The target is the transcriptional regulator WhiB from Propionibacteriales.

Target sequence: MSNLPCRDEPDLFFAESPRLLEQAQGLCAACPVRDLCLAGALERREPHGVWGGKILVGGQVVEHKRGRGRPRKTDVA

Starting minibinder sequence: NNLNYLYRKYRKMFFQNLGAMAAYYAQGGSAEAIKAMLREDVKEYSRKELLEMKIVVEERLKEAKSEADKEVYRLMIEVLNERLNQ

Backbone model:
């Protein structure tokens, strides 16, 4: 498997929208190097984006920012 | 700061790919397959863009901690140099 899913739609993986980030997370589900990609991103402290199926903010995984009926105060930013 | 600007400019297009390529390499993926993907990634870029990418990759290589990251950054520099010498 030489085709990495992030190569097809790179804009999704750095999007600001939680919906678009969720789409990127779904693409990572099929990635054969998903877990190693995440480990590398954490080591490098990637400041944002989807890496290995996880959303990173400030070098840390953020797991649930969507699908809620009552968003936090940052949802309008 | 030009380095921060260049990092942001190119982070989507190839640093995400370089992260996945390093993971691919670490689990036994071939350097030749990585170079083929990198050649495809840079084939339509201008000389200016290639030079800008090289600046960023060289700085990231200095900071890289894993051998897989280092190898992929070295391979990217090789590919960029191939284009710049054409």
């Amino acid at each position: 498997m030489s085709n990495l899913p992030c190569r097809d739609e790179p804009d999704l993986f750095f999007a600001e929208s939680p919906r678009l980030l969720e789409q990127a997370q779904g693409l990572c589900a099929a990635c054969p190097v998903r877990d190693l990609c995440l480990a590398g991103a954490l080591e490098r402290r990637e400041p944002h984006g989807v890496w290995g199926g996880k959303i990173l903010v400030g070098g840390q995984v953020v797991e649930h920012k969507r699908g809620r009926g009552r968003p936090r105060k940052t949802d309008v930013a | 700061n030009n380095l921060n600007y260049l990092y942001r400019k190119y982070r989507k297009m190839f640093f995400q790919n370089l992260g996945a390529m390093a993971a691919y390499y670490a689990q036994g993926g071939s350097a030749e397959a990585i170079k083929a993907m990198l050649r495809e990634d840079v084939k339509e870029y201008s000389r200016k863009e290639l030079l800008e990418m090289k600046i960023v990759v060289e700085e990231r290589l200095k900071e890289a901690k894993s051998e897989a990251d280092k190898e992929v950054y070295r391979l990217m520099i090789e590919v960029l140099n191939e284009r710049l010498n054409q």

All structures here are modeled, and every verdict on binding is a prediction drawn from a computed interface score rather than a measurement.

## Mutant 1: Y7F

Tyr7, in the binder's first helix, makes a hydrogen bond to the target's Glu46, and Y7F removes its hydroxyl. The replacement is predicted to be neutral, so the starting design remains the baseline. Phe7 has no stable contact with the target, and the binder's Lys65 also leaves target Glu43. The hydrogen bond apparently contributes little in this setting.

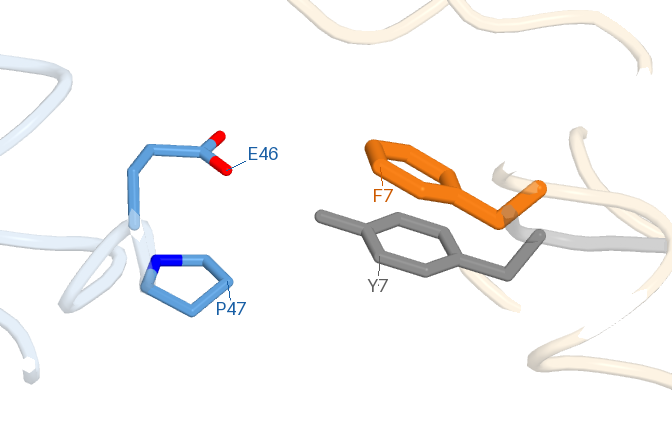
Y7F near target Glu46 and Pro47, with the old side chain in gray, the new one in orange and the target's residues in blue. These views use one predicted model apiece and draw its polar contacts as dashes; a bond that most other predictions lack is treated as absent in the text.

## Mutant 2: A23M and Y73I

Ala23 in binder helix 2 rests against the target's Val33, Leu36 and Cys37, while Tyr73 in helix 5 only grazes target Arg44. With A23M and Y73I together, the mutant is far inferior by the score and is dropped. It yields no reliable model of the complex. Methionine may be too long for the space that alanine occupies, but the loss of the tyrosine could also be responsible.

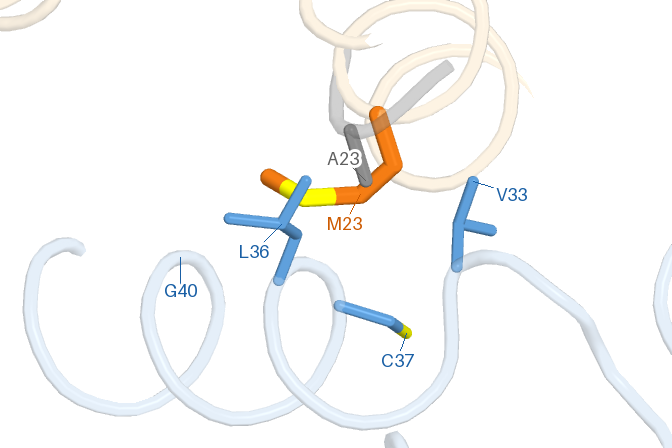
A23M beside target Val33, Leu36, Cys37 and Gly40.

## Mutant 3: R11H

R11H alters a binder loop residue, Arg11, that lies against the target's Phe14 and His48. The mutant ranks level with the baseline and is not adopted. His11 keeps only the Phe14 contact. Elsewhere, the binder's Tyr24 and Met37 reach target Met1, and its Ala23 loses target Cys37. Arginine's length and firm positive charge seem dispensable here.

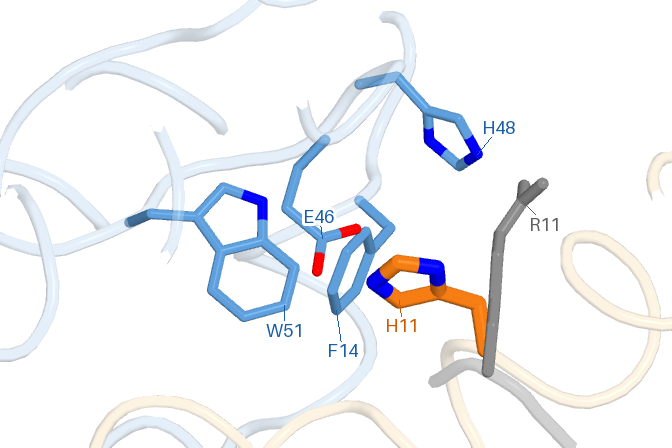
R11H with target Phe14, Glu46, His48 and Trp51.

## Mutant 4: N17D and R60E

Asn17 in binder helix 2 contacts target Arg7. Arg60 in helix 4 forms a salt bridge with target Glu46 while sitting near the similarly charged target Arg44. N17D and R60E make both positions acidic. The pair underperforms in silico, and the baseline stands. No dependable pose emerges. Glu60 could trade repulsion from Arg44 for repulsion from Glu46, though its effect cannot be separated from that of Asp17.

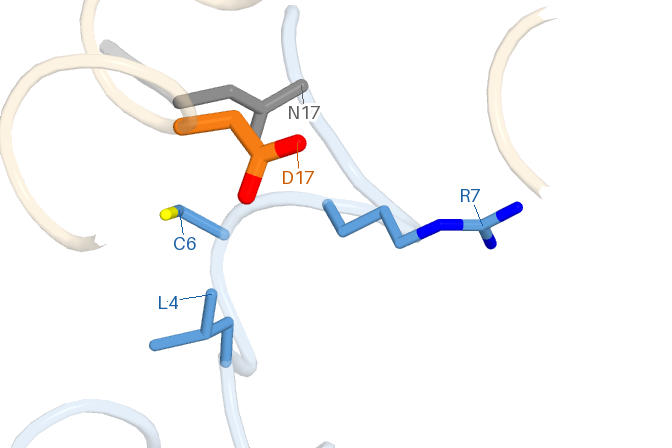
N17D near target Leu4, Cys6 and Arg7.

## Mutant 5: A26R

Ala26 in binder helix 2 just brushes the target's Leu36, and A26R puts a long, basic side chain there. The score is essentially unmoved, and alanine stays. Arg26 forms a salt bridge with target Glu43, while the binder's Lys65 loses its contact with that same glutamate. One interaction may simply be replacing another.

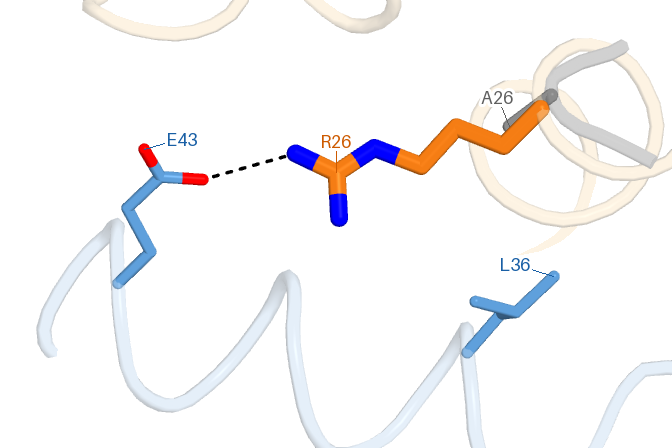
A26R with target Leu36 and Glu43.

## Mutant 6: D41E

Asp41 in binder helix 3 forms a salt bridge with the target's Arg7. D41E keeps the charge and adds one methylene. This replacement is predicted to be strongly deleterious and is discarded. The binder can no longer be placed on the target with confidence. Negative charge alone is evidently insufficient, and the shorter aspartate probably positions its carboxylate better.

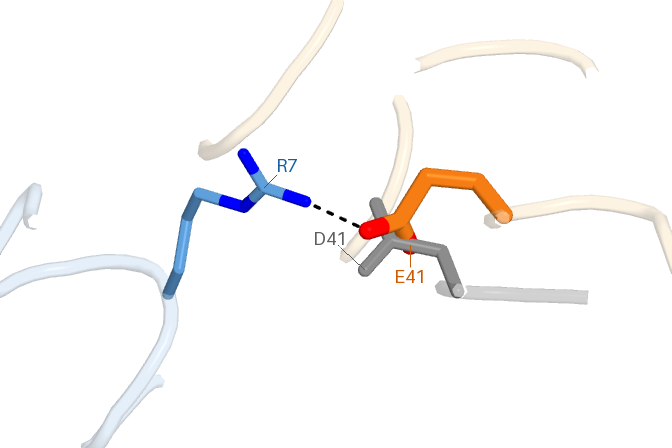
D41E next to target Arg7.

## Mutant 7: D41W

D41W exchanges the same binder aspartate, the partner of target Arg7, for a large aromatic residue. The mutant ranks lower, leaving the baseline unchanged. Again the modeled pose is unreliable. An indole ring can stack against arginine, but it cannot form a salt bridge, and the lost charge pairing or the added bulk is a plausible cause.

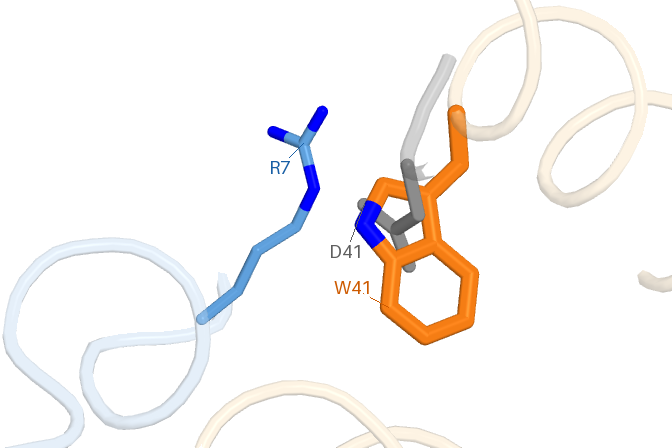
D41W next to target Arg7.

## Mutant 8: A26M

A26M gives binder position 26, where alanine scarcely reaches target Leu36, a flexible nonpolar side chain. The effect is computed to be neutral, and the replacement is not kept. Met26 does pack against Leu36, and the binder's Met37 gains a backbone hydrogen bond to target Arg7. Since neither arginine nor methionine shifts the ranking, position 26 looks like a tolerant, peripheral site.

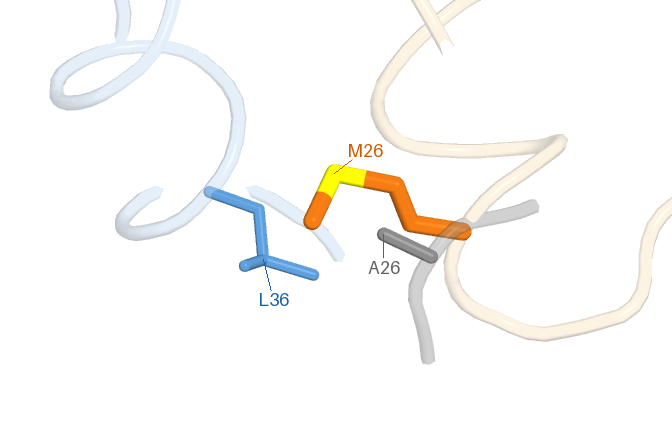
A26M beside target Leu36.

## Mutant 9: R11K and D69N

The binder's Arg11 contacts target Phe14 and His48. Its Asp69, in helix 5, packs and forms a salt bridge with target Arg44, close to the likewise acidic target Glu43. Combining R11K with D69N is computed to be unfavorable, so neither is carried forward. There is no trustworthy pose to inspect. Because position 11 accepts histidine, the neutralized Asp69 is the likelier culprit, although lysine is not tested alone.

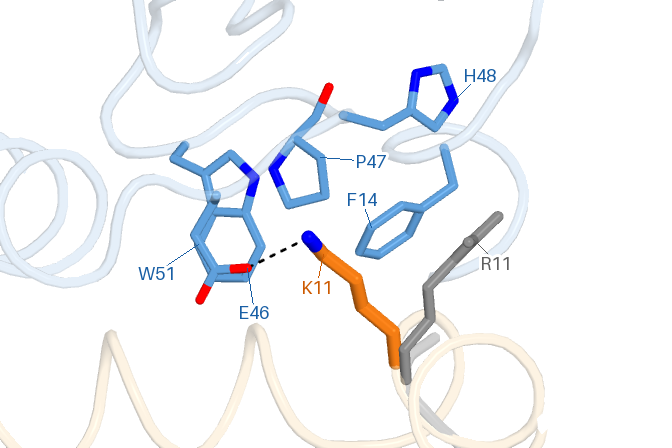
R11K with target Phe14, Glu46, Pro47, His48 and Trp51.

## Mutant 10: Q16F

Gln16 in binder helix 2 sits among the target's Cys6, Phe13, Phe14 and Trp51 and makes a hydrogen bond to the backbone of target Val50. Q16F brings an aromatic ring to this largely aromatic patch. The mutant is on a par with the baseline by the score, and glutamine is retained. Phe16 contacts only Cys6 and has no side-chain group for the hydrogen bond. The contacts do not explain why so much can be lost at no apparent cost.

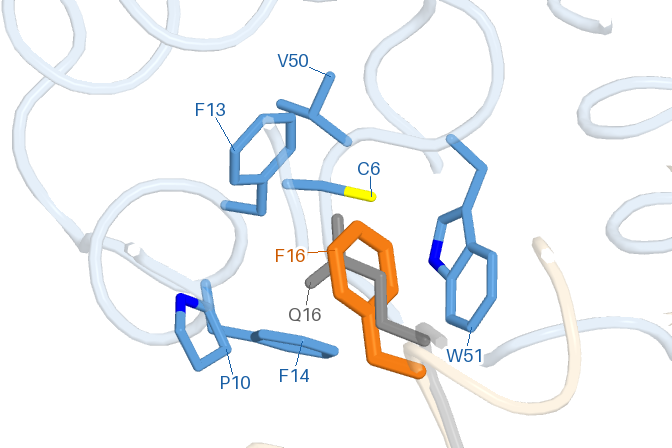
Q16F among target Cys6, Pro10, Phe13, Phe14, Val50 and Trp51.

## Mutant 11: A23G

A23G removes the methyl group with which the binder's Ala23 meets target Val33, Leu36 and Cys37. The mutant outperforms the starting design in silico and becomes the baseline. Gly23 makes only glancing contact with Val33 and Leu36, and the binder's Tyr24 now lies against target Met1. Glycine usually costs helix stability, but here it may let helix 2 settle more comfortably on the target. A tight site would also fit the result of the mutant carrying Met23.

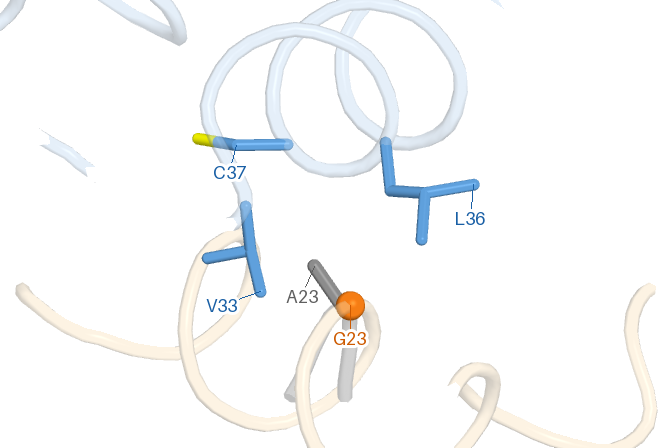
A23G facing target Val33, Leu36 and Cys37.

## Mutant 12: Q27L and D41E

In the Gly23 baseline, Gln27 of binder helix 2 contacts target Leu36, and Asp41 still pairs with target Arg7. Q27L and D41E together give a mutant that is inferior by the score and is set aside. Leu27 keeps the Leu36 contact, Glu41 both packs and forms a salt bridge with Arg7, and the binder's Met37 gains target Leu4. These contacts offer no clear reason for the decline. The earlier result for D41E alone points toward the glutamate, without clearing the leucine.

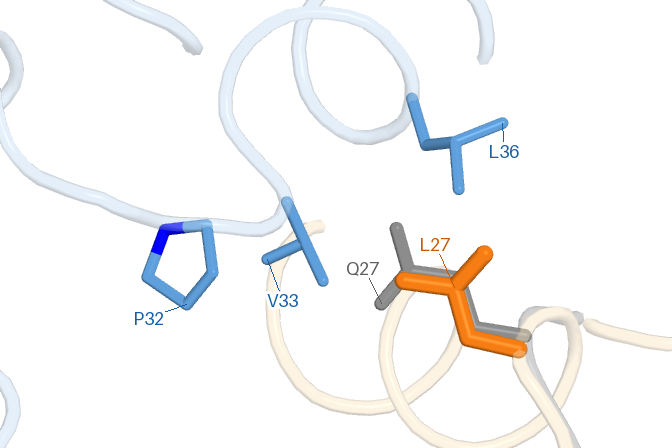
Q27L near target Pro32, Val33 and Leu36.

## Mutant 13: Q16H and M37D

In the current baseline model, the binder's Gln16 rests on target Pro10, and Met37 in its third helix rests on target Arg7. The two replacements are Q16H and M37D. This mutant ranks far higher, and both enter the baseline. His16 contacts Arg7 as well as Pro10. Asp37 stays against Arg7 and adds a backbone hydrogen bond to it, while the binder's Met21 reaches target Met1. A second acid near the arginine plausibly helps, but the gain can only be assigned to the pair.

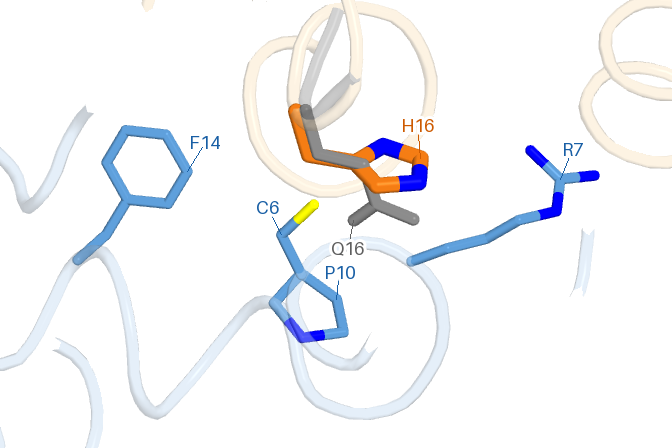
Q16H with target Cys6, Arg7, Pro10 and Phe14.

## Mutant 14: R11Y and D41G

The binder's Arg11 now touches only target Phe14, and its Asp41 holds the salt bridge to target Arg7. R11Y with D41G underperforms by a wide margin in silico and is not retained. Tyr11 spreads across the target's Phe14, Glu46, Pro47 and Trp51 and makes a hydrogen bond to Glu46, while the binder's Tyr7 loses its own. Binder His16 moves from target Arg7 and Pro10 to Cys6, Phe13 and Phe14. Gly41 makes no lasting contact. Losing Asp41 probably outweighs any benefit from the tyrosine, in line with the other mutants at position 41.

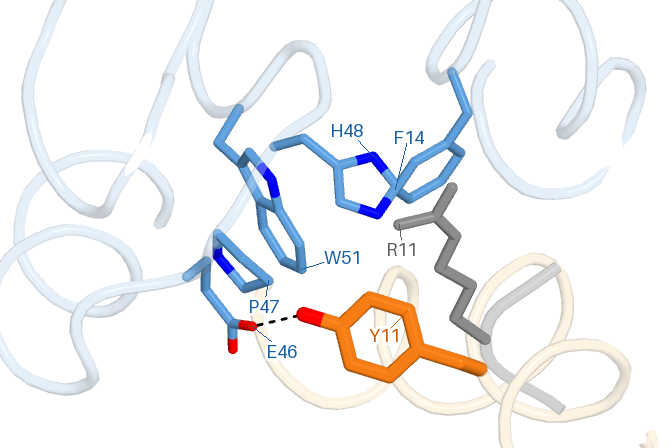
R11Y with target Phe14, Glu46, Pro47, His48 and Trp51.

## Mutant 15: D37K

D37K reverses the charge of the binder's Asp37, which lies against target Arg7 and shares a backbone hydrogen bond with it. The replacement is computed to be highly unfavorable, so aspartate stays. Lys37 loses Arg7 and contacts target Met1 instead, and the binder's His16 picks up target Phe14. Repulsion between lysine and arginine is the likely reason. This supports an acid at position 37, though it does not show how much M37D contributes by itself.

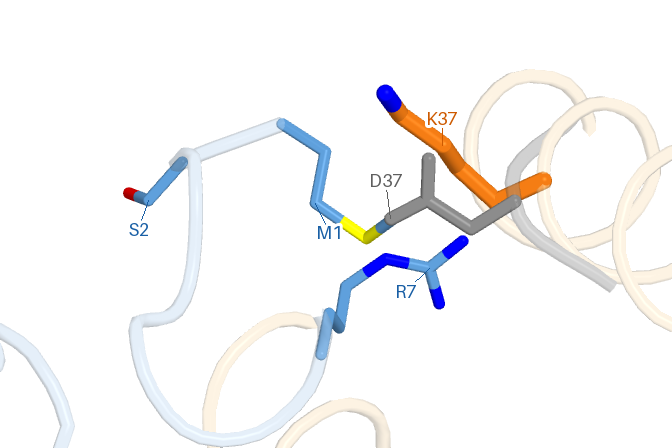
D37K near target Met1, Ser2 and Arg7.

## Mutant 16: L18R

Leu18 in binder helix 2 packs against the target's Arg44, and L18R makes it an arginine too. The mutant is much inferior to the baseline by the score and is rejected. Arg18 forms a salt bridge with target Glu46 but sits close to the positive charge of Arg44. The binder's Phe15 gains target Phe14 and Trp51, while its Tyr7 loses the hydrogen bond to Glu46 and its Arg11 leaves Phe14. The new salt bridge apparently cannot make up for the repulsion and the disturbed neighbors.

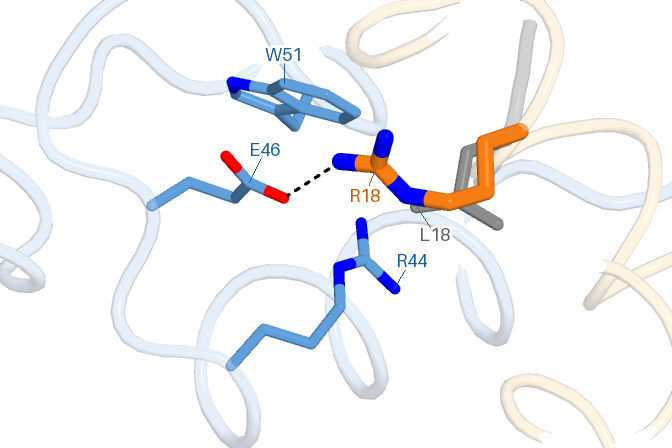
L18R with target Arg44, Glu46 and Trp51.

## Mutant 17: R11L

R11L puts a branched, nonpolar side chain in the binder loop where Arg11 contacts target Phe14. The replacement is predicted to be strongly beneficial, and this mutant becomes the baseline. Leu11 nestles against the target's Phe14, Pro47 and Trp51. Around it, binder Arg8 gains target Pro47, and binder Lys12 and Met13 gain target Pro10, while binder His16 gives up target Arg7 and Pro10. Leucine probably suits this cluster of rings better than the more polar arginine or histidine, and may help the whole loop seat itself.

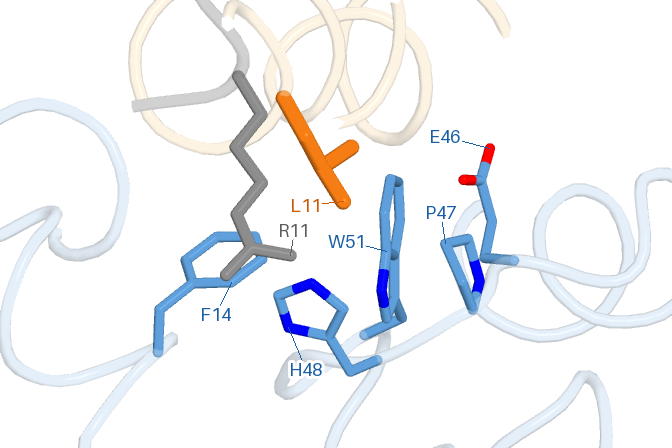
R11L with target Phe14, Glu46, Pro47, His48 and Trp51.

## Mutant 18: L11I and D37G

The binder's Leu11 contacts target Phe14, Pro47 and Trp51, and its Asp37 lies against target Arg7. With L11I and D37G, the mutant ranks far lower, and the baseline is kept. Ile11 touches the same three residues, whereas Gly37 has only a backbone hydrogen bond to Arg7. Binder His16 returns to target Arg7 and Pro10 and leaves Phe13. Binder Lys12 loses its packing against target Asp11, and binder Met13 loses target Pro10. The missing acid at position 37 is a reasonable suspect, but isoleucine's branching close to the backbone could also unsettle the loop.

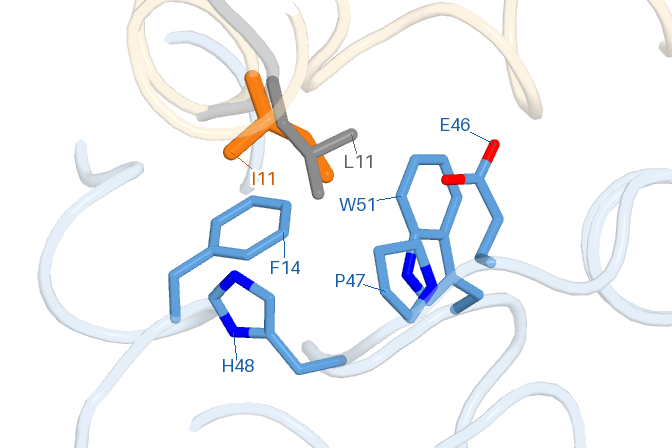
L11I with target Phe14, Glu46, Pro47, His48 and Trp51.

## Mutant 19: K12W and Y24W

Lys12 in the binder loop lies along the target's Pro10, Asp11 and Phe14 and forms a salt bridge with Asp11. Tyr24 in binder helix 2 contacts target Met1. K12W and Y24W together are predicted to be severely deleterious, and neither is adopted. Trp12 contacts target Phe14 and His48, with no salt bridge, and Trp24 adds target Val33 to Met1. The binder's Tyr7 stops packing against target Glu46, and its Arg8 and Leu11 both lose target Pro47. The lost charge pair and a displaced loop are likely causes, though Trp24 may share the responsibility.

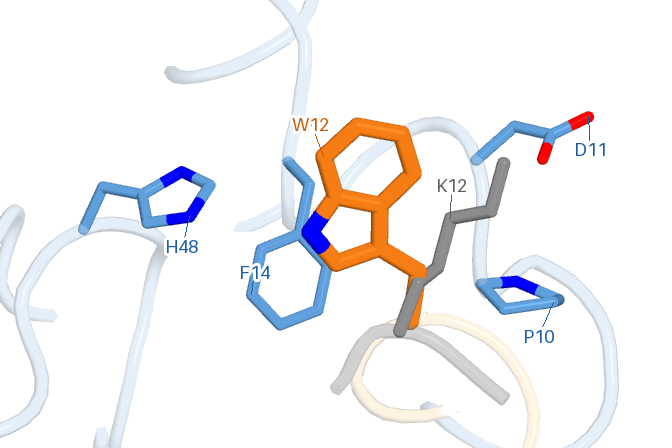
K12W with target Pro10, Asp11, Phe14 and His48.

## The final design and what the target wants

The best design overall is mutant 17, which carries R11L, Q16H, A23G and M37D. It ranks far higher than the starting design, and its interface is predicted with confidence.

Final sequence: NNLNYLYRKYLKMFFHNLGAMAGYYAQGGSAEAIKADLREDVKEYSRKELLEMKIVVEERLKEAKSEADKEVYRLMIEVLNERLNQ

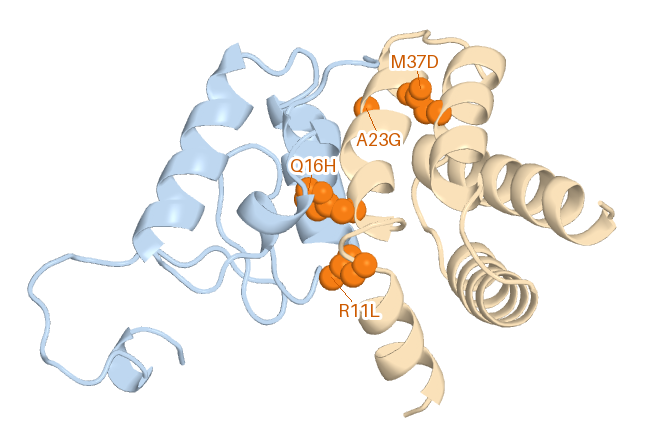
The whole final complex, with the target in pale blue, the binder in pale orange and the side chains that differ from the start as orange spheres.

The predictions favor a nonpolar side chain at binder position 11, facing the target's Phe14, Pro47 and Trp51, and leucine there gives the largest gain from a single replacement. Beside it, binder Lys12 pairs with target Asp11. In the final model, binder His16 lies against target Phe13, Phe14 and Trp51 and makes a hydrogen bond to the Val50 backbone, although its benefit is seen only together with Asp37.

Around target Arg7, the predictions favor short acidic residues at binder positions 37 and 41. Every mutant that replaces either aspartate ranks lower, even with glutamate at 41. At target Arg44, they favor keeping the binder's nonpolar Leu18 and, less certainly, the salt bridge from its Asp69. Opposite target Val33 and Leu36, glycine is preferred at binder position 23, while position 26 and the hydroxyl of binder Tyr7 appear to matter little.

The predictions argue against new positive charges at binder positions 18 and 37, next to the target's arginines, and more tentatively against bulky residues at 12 and 23. Added contacts alone are a poor guide, since several mutants gain them without ranking any higher.